Q: One tyrosine, on a helix of the target, touches both chains of the starting antibody Fv. The target is a winged helix-turn-helix domain-containing protein from the TACK group.

Target: MMEPYRILVILRYANALDEKRALSMKEIADYLRLDYNIVKKIVEKLYGEEMIFFDGERVWLSPKGFLSALKSYS

Starting Fv: VH: EVQLVESGGGLVQPGGSLRLSCAASGFTLNKAIIHWVRQAPGKGLEWVASIALILGTTYYADSVKGRFTISADTSKNTAYLQMNSLRAEDTAVYYCARDYGPSLAYWGQGTLVTVSS VL: DIQMTQSPSSLSASVGDRVTITCRASQRVLYYYSNAWYQQKPGKAPKLLIYSASTLPSGVPSRFSGSRSGTDFTLTISSLQPEDFATYYCQQIYGPKSRTFGQGTKVEIK

Structure prediction before any mutation:
């Protein structure tokens, strides 16, 4: 599974649909057991693709990212 | 207290260059997204550029792409807008603003750039 | 690119009036995308008034409200006060480059 999709899935499970439930990049890195700098690169990609909203530290799903995260996981 | 202070505006001839500064206090630039928004005299607001410093990414409006460069110096907690090949239509008050999920909650006072012969 | 069209471009009103400003997006938008309203007084920077279409930041008076229906976003001032004479801008935000402002609505005292 691609690492960017894993981030979308954990945001969906966390119900991170607004800034109040947003996850920090450090929280994402800890949960996925990824290097923080790898998470930053993935967040850069997802932000540029409009899959997430980003405030400089915290991440939550955009509508596009939400629909993508609805695929296939249970 | 969050504050943003712009400087570097002035009068410049068409084709000239200026560098604007946005000094931030009350927060670390590394934890923010900084935007430049301009307002031509008597006109509305136009987003110009943004930088997400922690990601190392920059974004530009089509009207300024290739001519303007947004950057930052974390040691000075200051963002910059380098404006090259200036045109009369670039005449505006330039504001820097901090993105706060994803609205522009904090704004500086603005600095005037006039591009005229 | 999404364009935002505000109406009216200006209006005159008296203290105590109910004022309604509409901002229309040029394309259908997903309901999770952010919409914001800003207030700007002459010679001053804009101030965030409404975010997420209907949420008031701390310190914004309750006479301000926002709503959304399809491509239309509405700012309402239930009882206009002397300090509310300003220009109001909507903004639609869809991503890092998708940050479109409306052209503004000037509210003047009658």
């Amino acid at each position: 599974m691609m690492e960017p999709y894993r981030i979308l899935v954990i945001l969906r499970y966390a119900n991170a649909l607004d800034e109040k439930r947003a996850l920090s990049m450090k929280e994402i890195a800890d949960y996925l057991r990824l290097d923080y700098n790898i998470v930053k690169k993935i967040v850069e990609k997802l932000y540029g693709e409009e899959m997430i909203f980003f405030d400089g530290e915290r991440v939550w799903l955009s509508p596009k990212g939400f629909l993508s995260a609805l695929k296939s996981y249970s | 207290e969050v504050q943003l202070v712009e400087s570097g505006g002035g009068l410049v001839q068409p084709g000239g260059s200026l560098r604007l500064s946005c000094a931030a206090s009350g927060f670390t630039l590394n934890k923010a997204i900084i935007h430049w928004v301009r307002q031509a005299p008597g006109k509305g607001l136009e987003w110009v550029a943004s930088i997400a410093l922690i990601l190392g990414t920059t974004y530009y409006a089509d009207s300024v792409k290739g001519r303007f460069t947004i950057s930052a110096d974390t040691s000075k907690n200051t963002a910059y807008l380098q404006m090259n090949s200036l045109r009369a239509e670039d005449t505006a008050v330039y504001y820097c603003a901090r993105d706060y999920g994803p609205s522009l909650a904090y704004w500086g006072q603005g600095t005037l750039v006039t591009v005229s012969s | 690119d999404i364009q935002m069209t505000q109406s009216p471009s200006s209006l005159s009103a008296s203290v105590g009036d109910r004022v309604t400003i509409t901002c229309r997006a040029s394309q259908r938008v997903l309901y999770y995308y952010s919409n914001a309203w800003y207030q700007q007084k002459p010679g001053k920077a804009p101030k965030l008034l409404i975010y997420s279409a209907s949420t008031l930041p701390s310190g914004v008076p309750s006479r301000f409200s926002g709503s959304r229906s399809g491509t239309d976003f509405t700012l309402t001032i239930s009882s206009l006060q002397p300090e509310d004479f300003a220009t109001y801008y909507c903004q639609q935000i869809y991503g890092p480059k998708s940050r479109t402002f409306g052209q503004g609505t000037k509210v003047e005292i009658k």

H: and L: mark the antibody's heavy and light chains, each numbered sequentially; unprefixed residues, like that Tyr47, are the target's. What is the evidence?

A: Structures and outcomes are all computed, not measured, by comparing modelled interfaces.

Q: Step one pairs H:G101L with L:G95K. In CDR-H3, H:Gly101 grazes Glu19, Asp55 and Trp60; in CDR-L3, L:Gly95 grazes Glu50. What happens?

A: Predicted binding is weaker, with no reliable pose. Either loop may need glycine's compactness or flexibility. The start remains the incumbent, the best design so far.

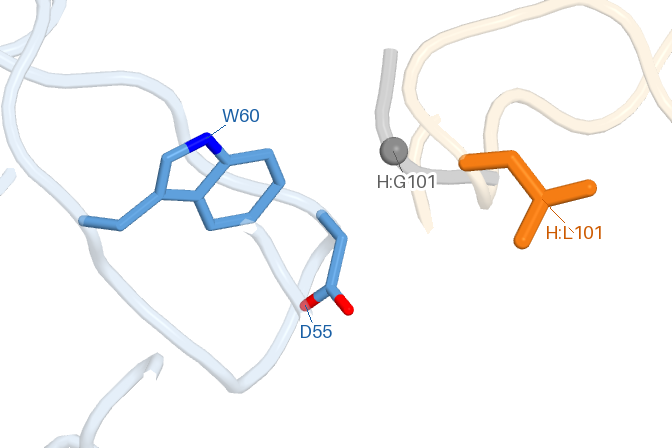
H:G101L overlaid on the earlier pose near Asp55 and Trp60, with old side chains gray, new ones orange and target residues blue. Only one of the repeated predictions is pictured each time, with dashes for its possible hydrogen bonds; the text follows the consensus of the predictions, so the two can differ.

Q: Next come H:T57K and L:Y51K. CDR-H2's H:Thr57 rests against Glu44, and the framework's L:Tyr51 brushes Glu19.

A: Predicted binding is about level, so neither is kept. The lysines form salt bridges with those glutamates, but shedding water may cost as much as the pairing returns.

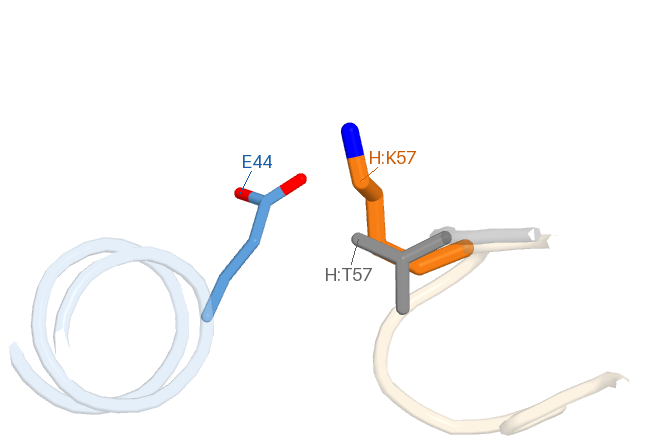
H:T57K beside Glu44.

Q: What about H:D99F with L:T55R? H:Asp99, in CDR-H3, skims Asp55; L:Thr55, in CDR-L2, has no lasting contact.

A: The pair is expected to help and is carried forward. H:Phe99 packs against Asp55, L:Arg55 makes salt bridges to Asp18 and Glu19, and L:Tyr31 gains contact with Ser62. Removing one negative charge and adding a positive one probably suits these acidic loops.

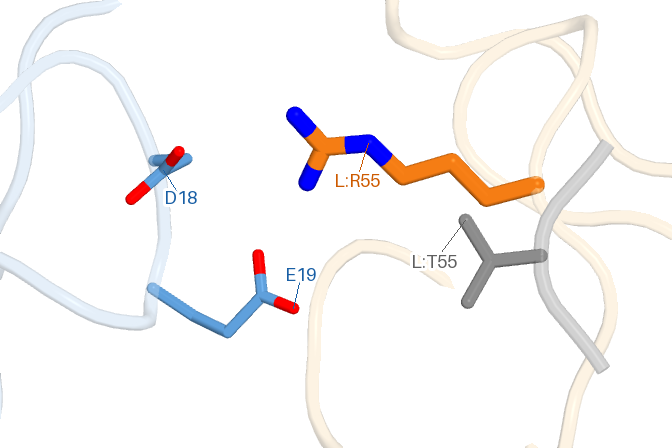
L:T55R with Asp18 and Glu19.

Q: And L:S34L with L:S52H? CDR-L1's L:Ser34 hardly reaches Phe53, and CDR-L2's L:Ser52 holds nothing steadily.

A: Predicted binding is stronger, giving a new incumbent. L:Leu34 lies against Phe53 and L:His52 hydrogen-bonds to Glu19. H:Lys31 gains a salt bridge to Glu57, while L:Arg55 loses its bridge to Asp18. The longer side chains plausibly close gaps the serines leave.

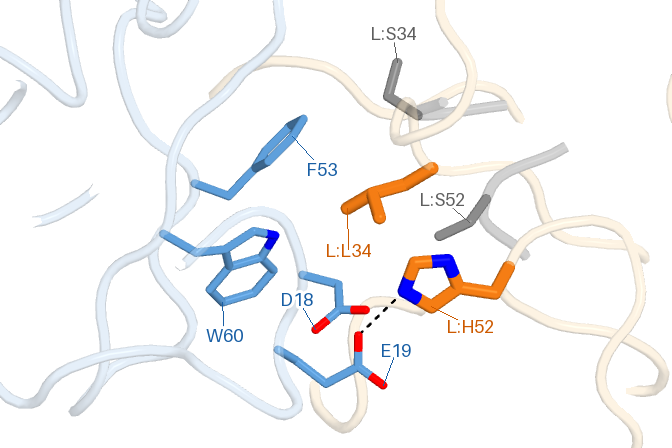
L:S34L and L:S52H among Asp18, Glu19, Phe53 and Trp60.

Q: Step five combines H:T57R and L:S98H. H:Thr57 sits against Glu44; L:Ser98, in CDR-L3, now only grazes Glu50.

A: This is expected to hurt badly, and no dependable pose emerges. Lysine is tolerated at H:57, so positive charge alone is an unlikely cause; arginine's broader tip or the histidine may fit poorly. Both are dropped.

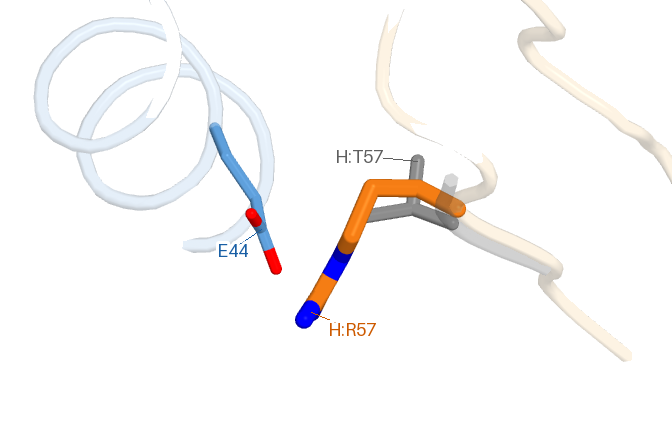
H:T57R overlaid on the earlier pose at Glu44.

Q: H:L29V in CDR-H1 and L:K97R in CDR-L3 replace residues with no steady target contact. What follows?

A: Stronger predicted binding, and both stay. H:Val29 remains off the interface, while L:Arg97 hydrogen-bonds to the Gly48 backbone, perhaps because guanidinium offers more donor geometries than lysine. H:Lys31 loses its salt bridge to Glu57.

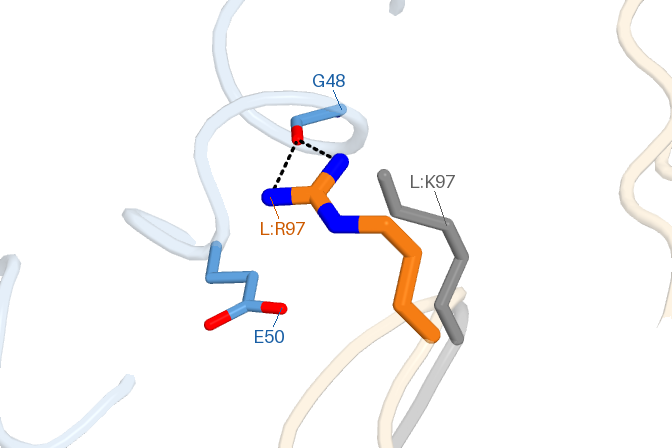
L:K97R near Gly48 and Glu50.

Q: Then L:L34F and L:S98N, where L:Leu34 packs against Phe53 and L:Ser98 brushes Glu50?

A: Predicted binding is weaker, so the incumbent stands. L:Phe34 reaches Trp60 as well as Phe53, and L:Asn98 hydrogen-bonds to Glu50. These added contacts don't explain the loss.

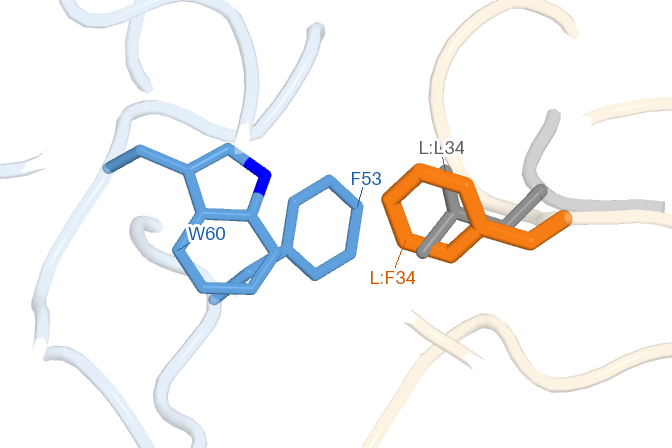
L:L34F with Phe53 and Trp60.

Q: How do H:L55Y and L:L30R fare? CDR-H2's H:Leu55 nestles among Met25, Val43, Glu44, Tyr47 and Phe54; CDR-L1's L:Leu30 meets Pro63.

A: Predicted binding is much weaker, with no credible pose, and both are discarded. Tyrosine may overfill that largely hydrophobic pocket, and arginine may be a poor partner for proline.

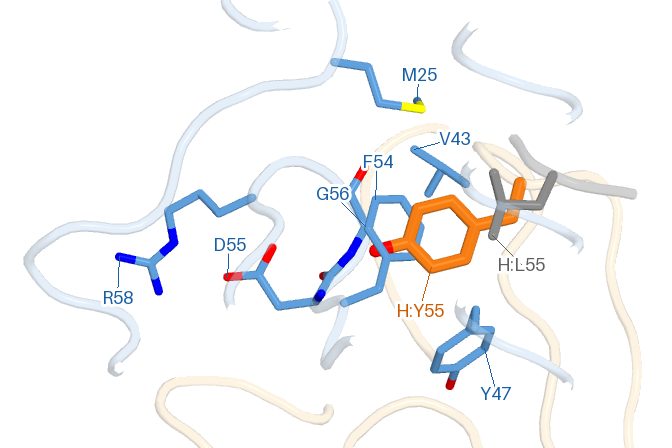
H:L55Y overlaid on the earlier pose amid Met25, Val43, Tyr47 and Phe54.

Q: Step nine is H:K31G with H:F99I. CDR-H1's H:Lys31 lies along Glu57, and H:Phe99 against Asp55.

A: They are expected to hurt severely, so neither survives. The pose is uncertain, but glycine removes a side chain from Glu57, and branched isoleucine may not replace a flat ring.

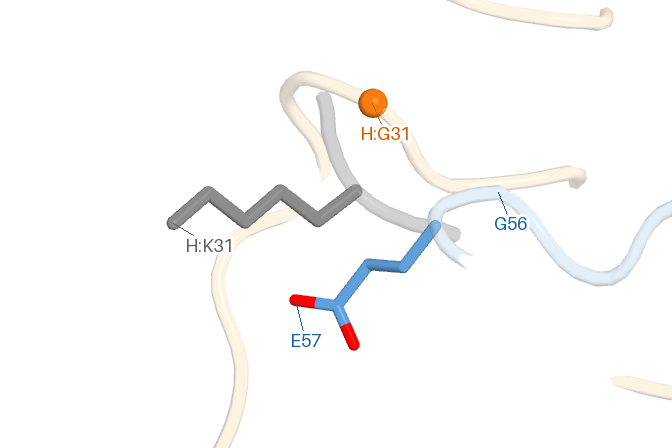
H:K31G overlaid on the earlier pose by Gly56 and Glu57.

Q: And H:I33V with H:S103A? H:Ile33, in CDR-H1, touches Phe54 and Asp55; H:Ser103, in CDR-H3, has no regular partner.

A: Predicted binding is stronger, and this becomes the incumbent. H:Val33 keeps both contacts, H:Ala103 makes no steady ones, and H:Ala52 now meets Phe54. Trimming a methyl group may let the target's strand settle closer.

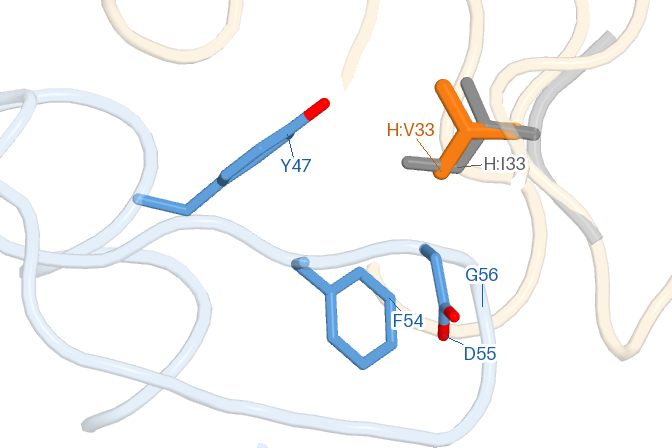
H:I33V with Tyr47, Phe54 and Asp55.

Q: Now H:V33L and H:A52L. The valine touches Phe54 and Asp55, and the CDR-H2 alanine touches Phe54.

A: Weaker binding is predicted, and the incumbent holds. H:Leu33 makes a backbone hydrogen bond with Asp55 but leaves Phe54; H:Leu52 contacts Tyr47 and Phe54. Although L:Arg97 gains packing against Glu50, H:Leu55 loses Met25, H:Tyr59 loses Gly48 and H:Phe99 loses Phe54. The bulk seems to displace its neighbours.

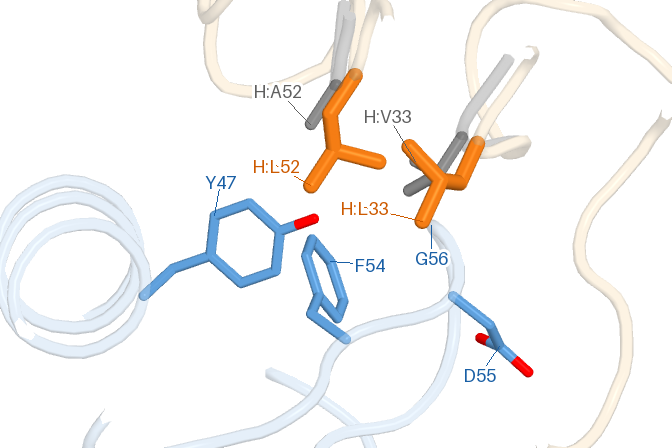
H:V33L and H:A52L around Tyr47, Phe54 and Asp55.

Q: What of L:I93F and L:S98G in CDR-L3? L:Ile93 skims Phe53, while L:Ser98 now lacks a steady contact.

A: Predicted binding is far weaker, without a trustworthy pose, so both go. The ring might crowd the loop, or glycine might loosen it.

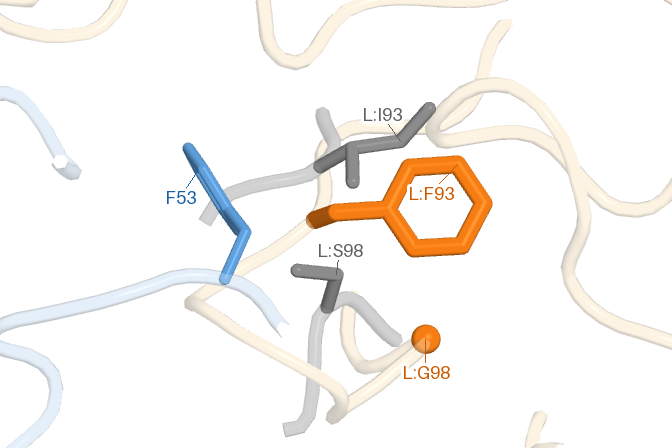
L:I93F and L:S98G overlaid on the earlier pose near Phe53.

Q: Step thirteen brings L:Y31I and L:Y94L. CDR-L1's L:Tyr31 has no persistent contact now; CDR-L3's L:Tyr94 brushes Glu50 and Phe53.

A: Predicted binding is essentially unchanged, as is the incumbent. Each replacement stays as peripheral as its tyrosine. L:Arg99 gains a hydrogen bond to Tyr47 while L:Arg97 loses a salt bridge to Glu50, possibly an even trade.

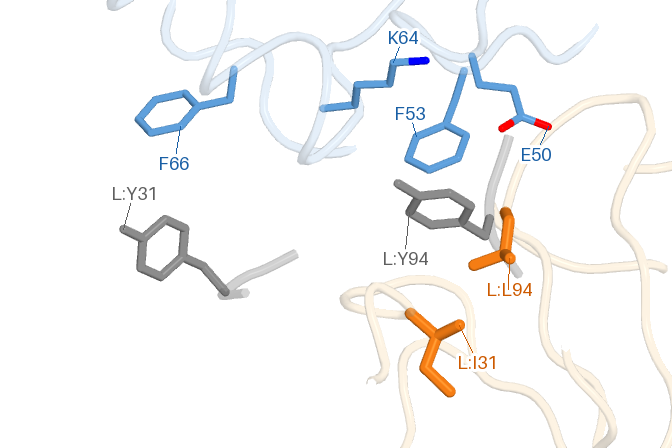
L:Y94L and L:Y31I with Glu50, Phe53, Lys64 and Phe66.

Q: And H:K31F with L:S98Q, given that H:Lys31 leans on Glu57 and L:Ser98 holds nothing firmly?

A: A large loss in predicted binding rules them out, with no convincing pose. Phenylalanine cannot complement Glu57's charge, but every variant at L:98 also fares worse, so either mutation could be responsible.

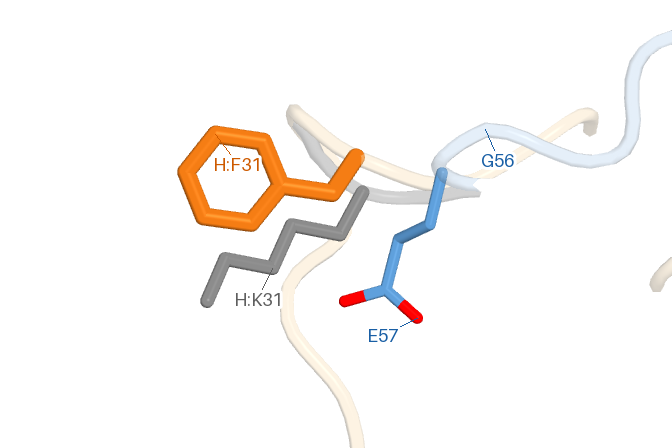
H:K31F overlaid on the earlier pose by Gly56 and Glu57.

Q: What about L:Y31I with L:Y32G? L:Tyr31 has no steady partner, and its neighbour L:Tyr32 stacks against Pro63.

A: They are expected to make little difference and are set aside. Both new residues merely graze Pro63, suggesting the ring there is dispensable.

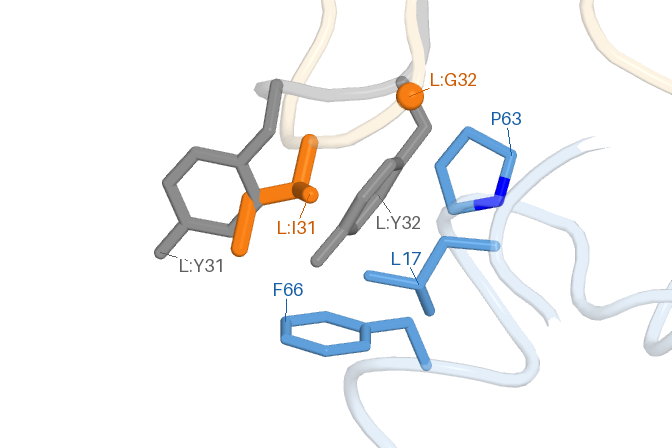
L:Y32G and L:Y31I near Leu17, Pro63 and Phe66.

Q: And H:Y59I with H:P102G? CDR-H2's H:Tyr59 covers Tyr47 and Gly48; CDR-H3's H:Pro102 touches Glu19.

A: Predicted binding holds level, and the incumbent stays. H:Ile59 retains only Tyr47, and H:Gly102 just brushes Glu19 and Trp60. New hydrogen bonds to Glu50, from L:Ser98 and the L:Arg97 backbone, may compensate.

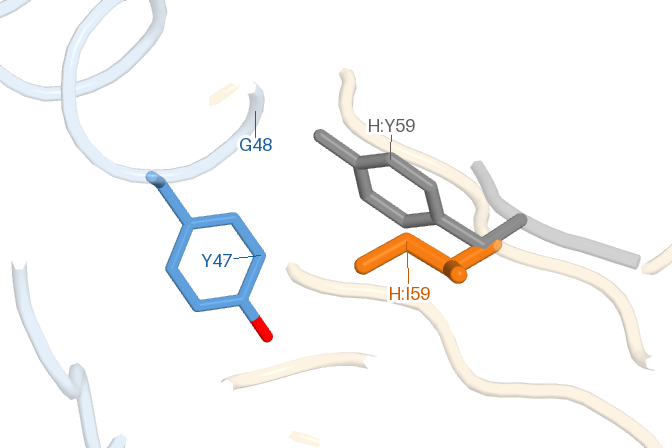
H:Y59I beside Tyr47 and Gly48.

Q: Which design is best overall?

A: The one from step ten, with a confidently modelled interface and far stronger predicted binding than the start. It carries H:L29V, H:I33V, H:D99F, H:S103A, L:S34L, L:S52H, L:T55R and L:K97R.

Final Fv: VH: EVQLVESGGGLVQPGGSLRLSCAASGFTVNKAVIHWVRQAPGKGLEWVASIALILGTTYYADSVKGRFTISADTSKNTAYLQMNSLRAEDTAVYYCARFYGPALAYWGQGTLVTVSS VL: DIQMTQSPSSLSASVGDRVTITCRASQRVLYYYLNAWYQQKPGKAPKLLIYHASRLPSGVPSRFSGSRSGTDFTLTISSLQPEDFATYYCQQIYGPRSRTFGQGTKVEIK

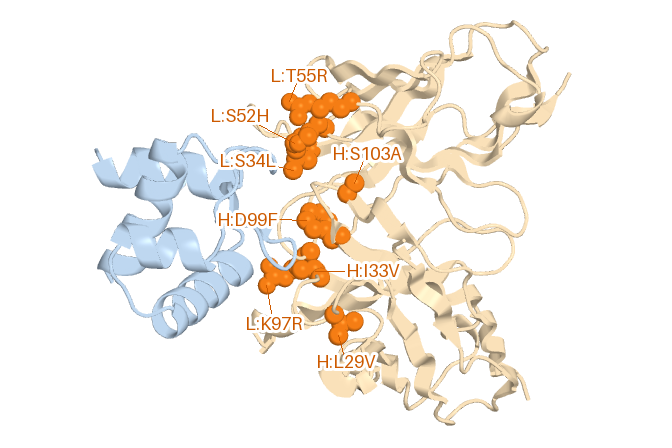
The final complex, target pale blue and binder pale orange, with side chains that differ from the start as orange spheres.

Q: What does this target want from a binder?

A: The mutations come in pairs, so individual roles are inferred. The predictions favor a hydrophobic centre around Phe54 and Tyr47: small residues at H:33 and H:52, isoleucine at H:54, leucine at H:55, and an aromatic ring at H:99 reaching Phe54, Asp55 and Trp60. Leucine at L:34 suits Phe53.

Around the acidic rim they favor hydrogen-bond donors and positive charge: L:His52 for Glu19, L:Arg97 for Gly48 and Glu50, and H:Lys31 beside Glu57. Charge needs care, since L:Arg55 ends up close to the like-charged Lys20, and extra salt bridges alone promise no gain.

They disfavor added bulk around Phe54, and replacing L:Ser98 or the glycines at H:101 and L:95 looks risky.